# Reshaping a minibinder against a bacterial rhodanese-like protein

The target, a bacterial rhodanese-like domain-containing protein or one domain of it: MNFVKNLTLSQVNSMIETLIQEMNLDQVYQAFQTPPENTVFLDIRRPEEWAEGVIPGAETIRLNNLNQVLEKLDKSKTYIVICRSGFRSEIACQEMAEAGFKNLFNFADGMLAWYEKGYPTAQVNT

The starting design, a 72-residue minibinder: MTQHELINEFYQILQENVPEPKLAQIIFRHLAKIVVRDGSADKLRELVRKNKDEIEESTYDMLMSAIDRFDQ

Backbone model:
């Protein structure tokens, strides 16, 4: 028997809030065209997804490896975190925030929107 | 089905069928936000479809079924 089945409207309103800042497609494209100082585009998708193209200049670290490398990343930088649709990048943002990163933006529209708009992409270099 | 009932059905489906707590929370937050702000079954389906690779097929089907009943 489940004791918790019915969220109140007050509980729902609280649960739809997030501490993770979001950027939409237009905001991310503006940052791409005129990169703010000390800002990193971080693509956390799987390698086979990078083959379709990444935002030019993006750093690539798949989500599954992210926690292993967090101590090597510069926490003073701003990170615009990218995945396909915004879900995986939101997970990445939460993990980075728990590790003490403070300047995080989730690209909420994701690479799907970037591709749909026809914005520039680059291939990942070896 | 009301918006509130749909939100609670989403909550139950995700809590029972998505073992990763952060993923369950994030999916729920996005679905609930669409219900509250738009009430659009089409936007709900679009969100679930574009993220189908992040969840089990059975969970996908449960979410889509709930949206379909809401859209009745």

On one side of the site, the target offers nonpolar L7, V12, M15 and I16. On the other, its F87 and I91 lie among charged R84, R88 and E90. Every structure and binding effect described here is computed, with nothing measured. Each variant is compared with the best design so far, called the parent sequence, and all replacements are in the binder.

1. What happens with Y11→G, K22→E and F28→Y? Y11 in helix 1 and F28 in helix 2 touch target L7 and M15, while K22 pairs with target E98. Together they are predicted to destabilize the complex greatly, and the binder cannot be placed reliably. Lost nonpolar contact and a reversed charge may both contribute.

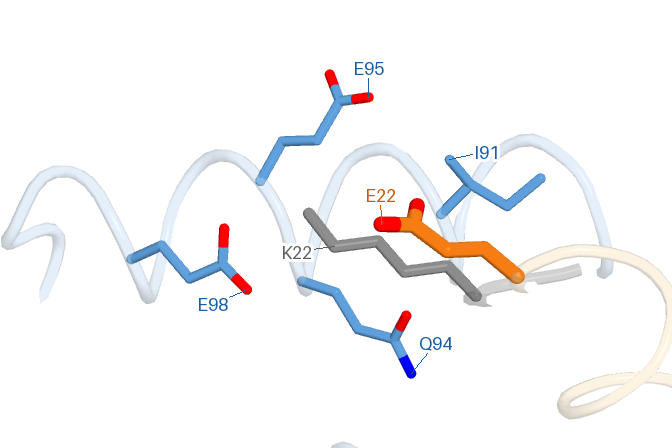
K22→E is shown with target I91, Q94, E95 and E98, the old side chain in gray, the new in orange and the target's residues in blue. Dashes in these pictures mark polar contacts in a single prediction; the text counts only contacts that most of the models share.

2. How does helix 2 take Q25→R and I26→F? Q25 has no steady partner, whereas I26 rests against target F87, E90 and I91. The prediction is a destabilized complex, with the binder's position uncertain. Perhaps the ring is too bulky at 26, though the arginine cannot be ruled out.

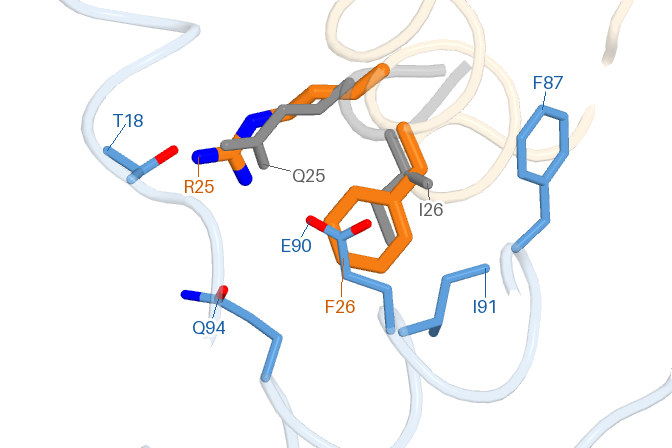
I26→F and Q25→R appear with target T18, F87, E90, I91 and Q94.

3. What of E16→D, L23→I and N51→F, one in each helix? E16 holds no lasting contact, L23 touches target I91, and N51 meets target F87 and hydrogen-bonds to target S85. This variant is predicted to destabilize the complex. No dependable bound arrangement emerges, so contacts cannot explain why.

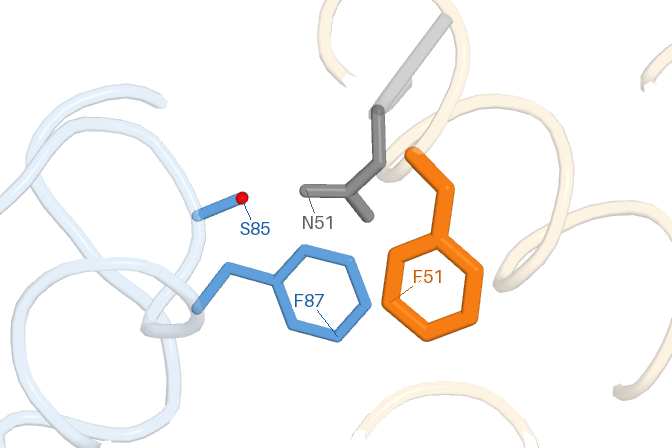
N51→F is shown beside target S85 and F87.

4. What follows from K22→G, Q25→H and E54→K? Q25 lacks a regular partner, but K22 forms a salt bridge with target E98, as does E54, in helix 3, with target R88. Severe destabilization is predicted, without a trustworthy placement. Lysine may repel that arginine, and glycine may loosen helix 2.

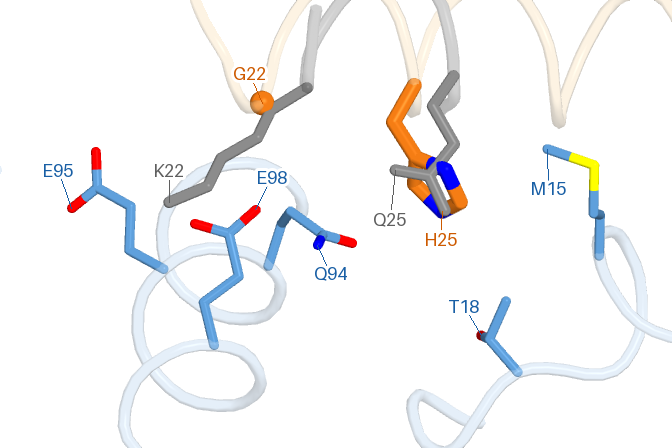
K22→G and Q25→H appear with target M15, T18, Q94, E95 and E98.

5. How do H4→F, K50→N and E54→Q fare? H4, in helix 1, hydrogen-bonds to the backbone of target L7, K50 meets target R84, S85 and L112, and E54 pairs with target R88. They are predicted to destabilize the complex. F4 lies along target L7, T8 and L9, but N50 only grazes the target and Q54 makes no salt bridge. A looser helix 3 could be responsible.

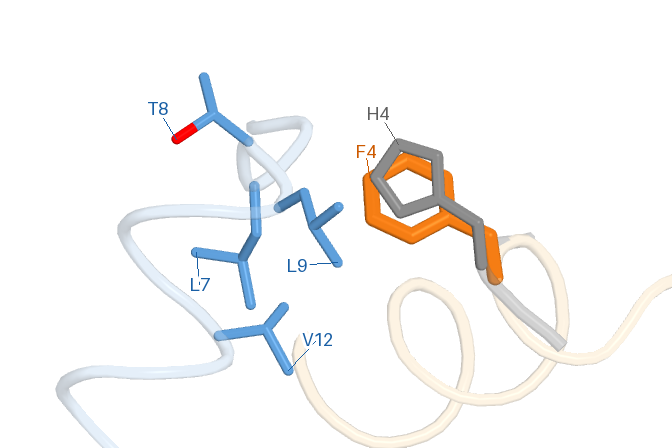
H4→F is shown with target L7, T8, L9 and V12.

6. What about Q12→H and N51→A? Q12, in helix 1, has no steady contact, while N51 bonds to target S85 and touches target F87. The pair is predicted to stabilize the complex and enters the parent sequence. H12 reaches target V4 and hydrogen-bonds to target N6, and A51 still touches the F87 ring. These features may outweigh the lost polar links from binder positions 22, 50 and 51, but neither replacement can be credited alone.

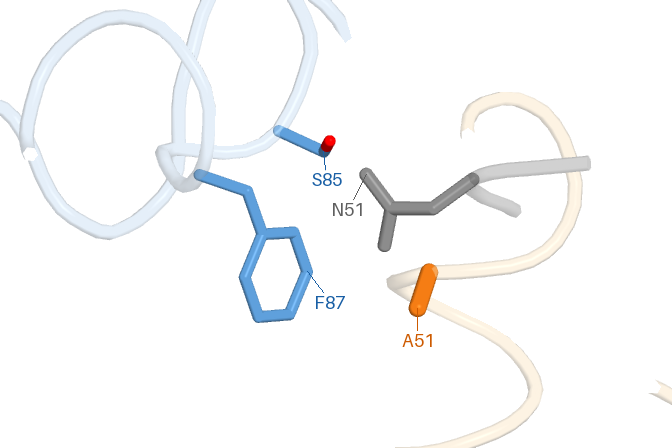
N51→A appears beside target S85 and F87.

7. What does I26→V do, trimming a helix 2 side chain that now touches target E90 and I91? A stabilized complex is predicted, and valine is carried forward. V26 contacts target F87 and E90, while binder R29 gains a hydrogen bond to the backbone of target I16. The smaller nonpolar group probably lets the helix settle more comfortably.

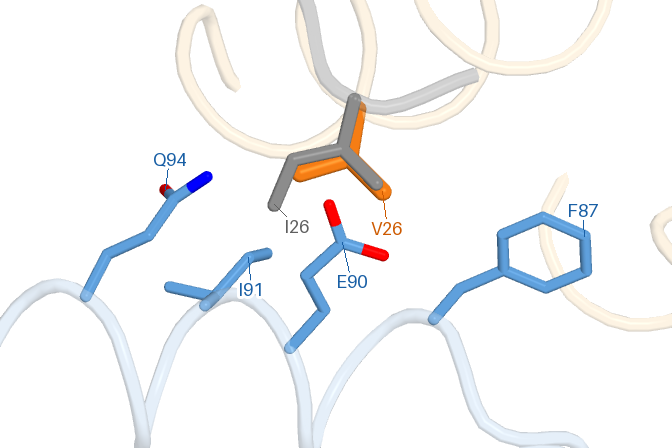
I26→V is shown among target F87, E90, I91 and Q94.

8. In helix 3, D53 now forms a salt bridge with target R84, so what comes of D53→T? It is predicted to destabilize the complex. Threonine hydrogen-bonds to the arginine but has no charge, and binder R29 shifts from target I16 toward L19. Losing the charge pair is a plausible cost.

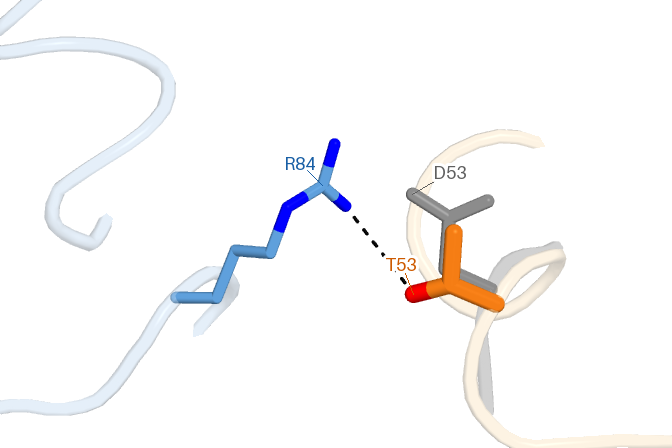
D53→T appears with target R84.

9. And D53→E, a longer acid in place of that same partner of target R84? Destabilization is again predicted. The salt bridge survives, so charge alone seems insufficient. Binder L23 leaves target I91 and binder R29 leaves target I16, suggesting that aspartate's shorter reach suits the overall fit.

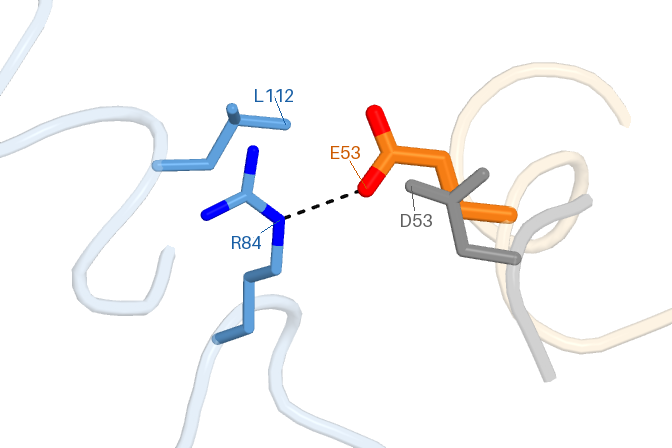
D53→E is shown with target R84 and L112.

10. What results from R37→L in helix 2 and E54→L in helix 3, where the old residues pair with target E17 and R88, respectively? The complex is predicted to be destabilized. L37 finds no lasting partner, and L54 leans on target F87. That nonpolar contact apparently fails to repay the lost salt bridges.

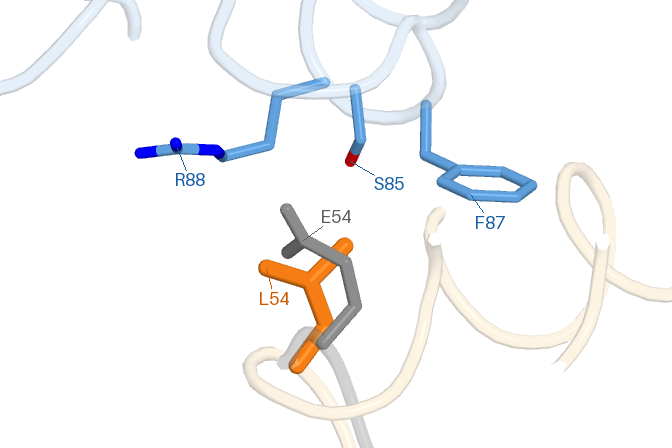
E54→L appears with target S85, F87 and R88.

11. K33, in helix 2, lies against target I16, so how does K33→M fare? Methionine is predicted to destabilize the complex. It keeps that contact, but binder R37 loses its salt bridge with target E17, so the cost may be indirect.

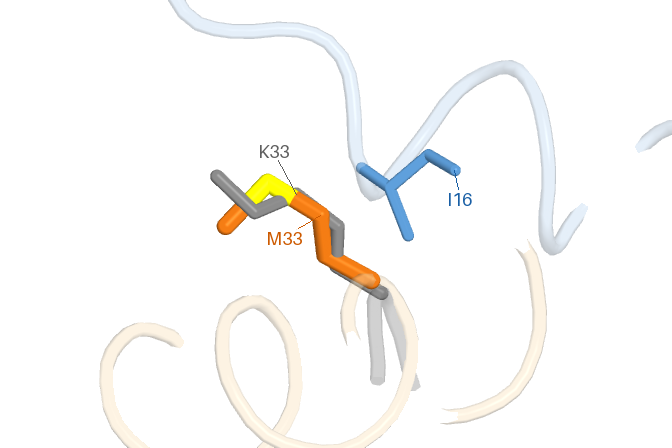
K33→M is shown beside target I16.

12. What does H4→S do, given that the histidine bonds to the backbone of target L7 and touches target L9? Predicted stability is essentially unchanged, and the parent sequence keeps histidine. Serine makes no steady contact, which suggests those interactions contribute little.

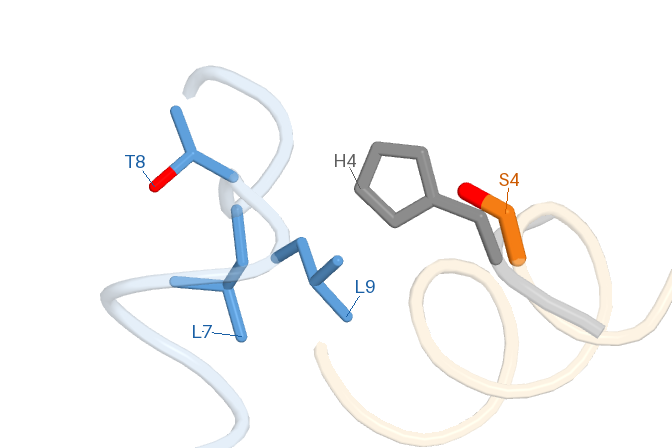
H4→S appears with target L7, T8 and L9.

13. What of F28→A, R29→H and K50→V? F28 covers target L7 and M15, R29 meets target M15, I16 and T18 and pairs with E90, and K50 contacts target S85, F87 and A108. These are predicted to destabilize the complex sharply. A28 loses contact, H29 touches target M15 and L19 without a salt bridge, and V50 only brushes the surface. Binder H12 and H30 also lose hydrogen bonds, so the damage is probably spread widely.

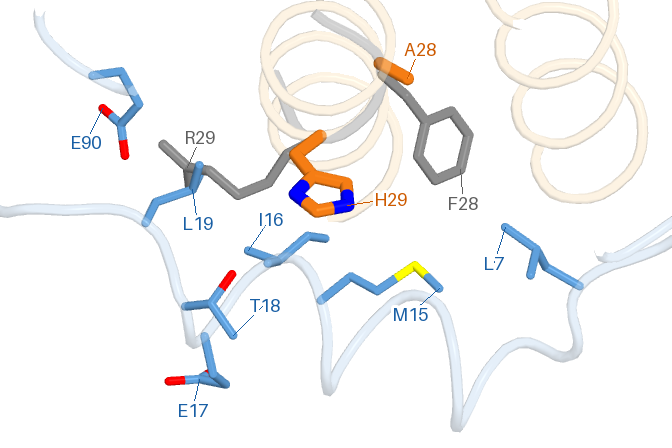
R29→H and F28→A are shown with target residues including L7, M15, I16, L19 and E90.

14. What follows from H4→L, Q15→M and S40→D? H4 contacts target L7 and L9, while binder Q15, in helix 1, and S40, in a loop, have no steady partners. Stabilization of the complex is predicted, and all three join the parent sequence. L4 merely skims the target, and binder M15 and D40 remain unengaged. Binder R29 moves toward target L19, but it does so in losing variants too, so the contacts leave this gain unexplained.

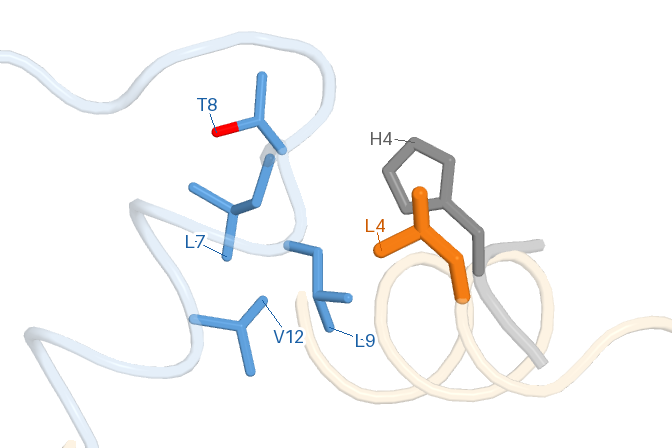
H4→L appears with target L7, T8, L9 and V12.

15. How about L23→N, A32→L and A51→E, at positions touching target I91, I16 and F87, respectively? The prediction is a strongly destabilized complex. N23 scarcely reaches its partner, while L32 and E51 keep theirs. Polar groups facing nonpolar surface, or crowding where the alanines sat, may be the cause.

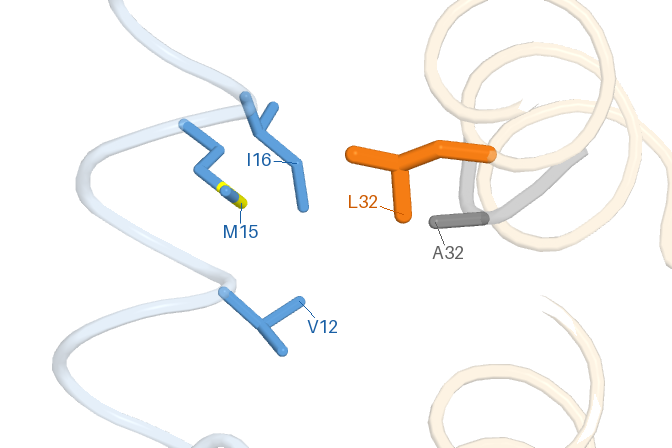
A32→L is shown with target V12, M15 and I16.

16. What does F10→L do at a helix 1 position with no regular target contact? It is predicted to leave stability about level and is not kept. Leucine also stays clear of the target, which may explain the indifference, despite added contacts from binder K50 and E54.

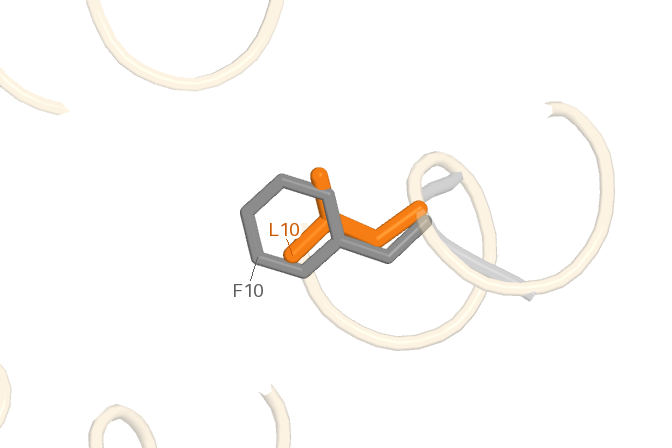
F10→L is shown with no target residue near enough to draw.

17. What happens with V26→N and H30→I in helix 2? V26 touches target F87 and E90, and H30 touches target L19 and F87. The pair is predicted to destabilize the complex heavily. N26 turns toward target I91 and Q94, I30 meets target F87 and E90, and binder K22 loses its salt bridge with target E95. A polar residue at 26 may unseat the helix, though its effect is not isolated.

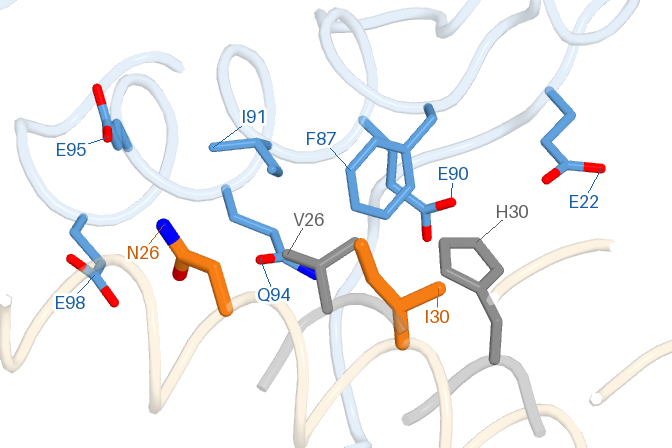
H30→I and V26→N appear with target residues including F87, E90, I91, Q94 and E95.

The best design is variant 14, carrying H4→L, Q12→H, Q15→M, I26→V, S40→D and N51→A. Its complex is confidently modelled and predicted to be far more stable than the starting one.

Its sequence is: MTQLELINEFYHILMENVPEPKLAQVIFRHLAKIVVRDGDADKLRELVRKAKDEIEESTYDMLMSAIDRFDQ

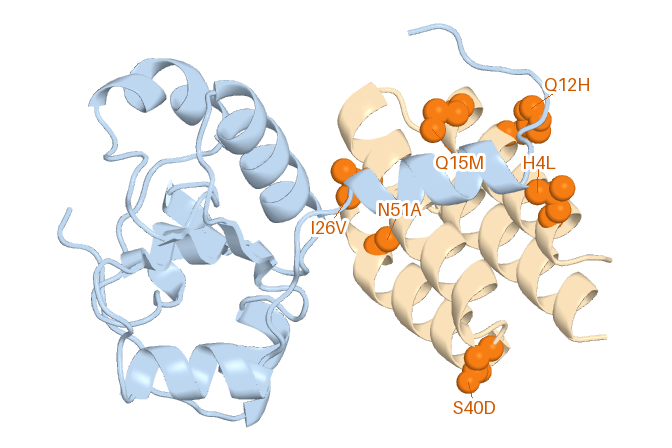
The whole final complex has the target in pale blue, the binder in pale orange and side chains that differ from the start as orange spheres.

What, then, does this target want? The predictions favor nonpolar side chains around target F87, from binder V26, I27, L47 and A51, with valine over isoleucine at 26 the only gain isolated. Binder L23 covers target I91, while binder I7, Y11, F28 and A32 cover the patch from target L7 to I16. Around these, the favored design has hydrogen bonds from binder N8, H12, R29 and K50, and salt bridges from binder K22, D53 and E54 to target E95, R84 and R88, respectively.

In the binder, single replacements support keeping aspartate at 53 and lysine at 33, while positions 4 and 10 look tolerant. With less certainty, because the changes come in groups, the predictions disfavor stripping the rings at 11 and 28, placing polar residues at 23 and 26, adding bulk at 26 or 51, and removing or reversing the charges at 22, 29 and 54.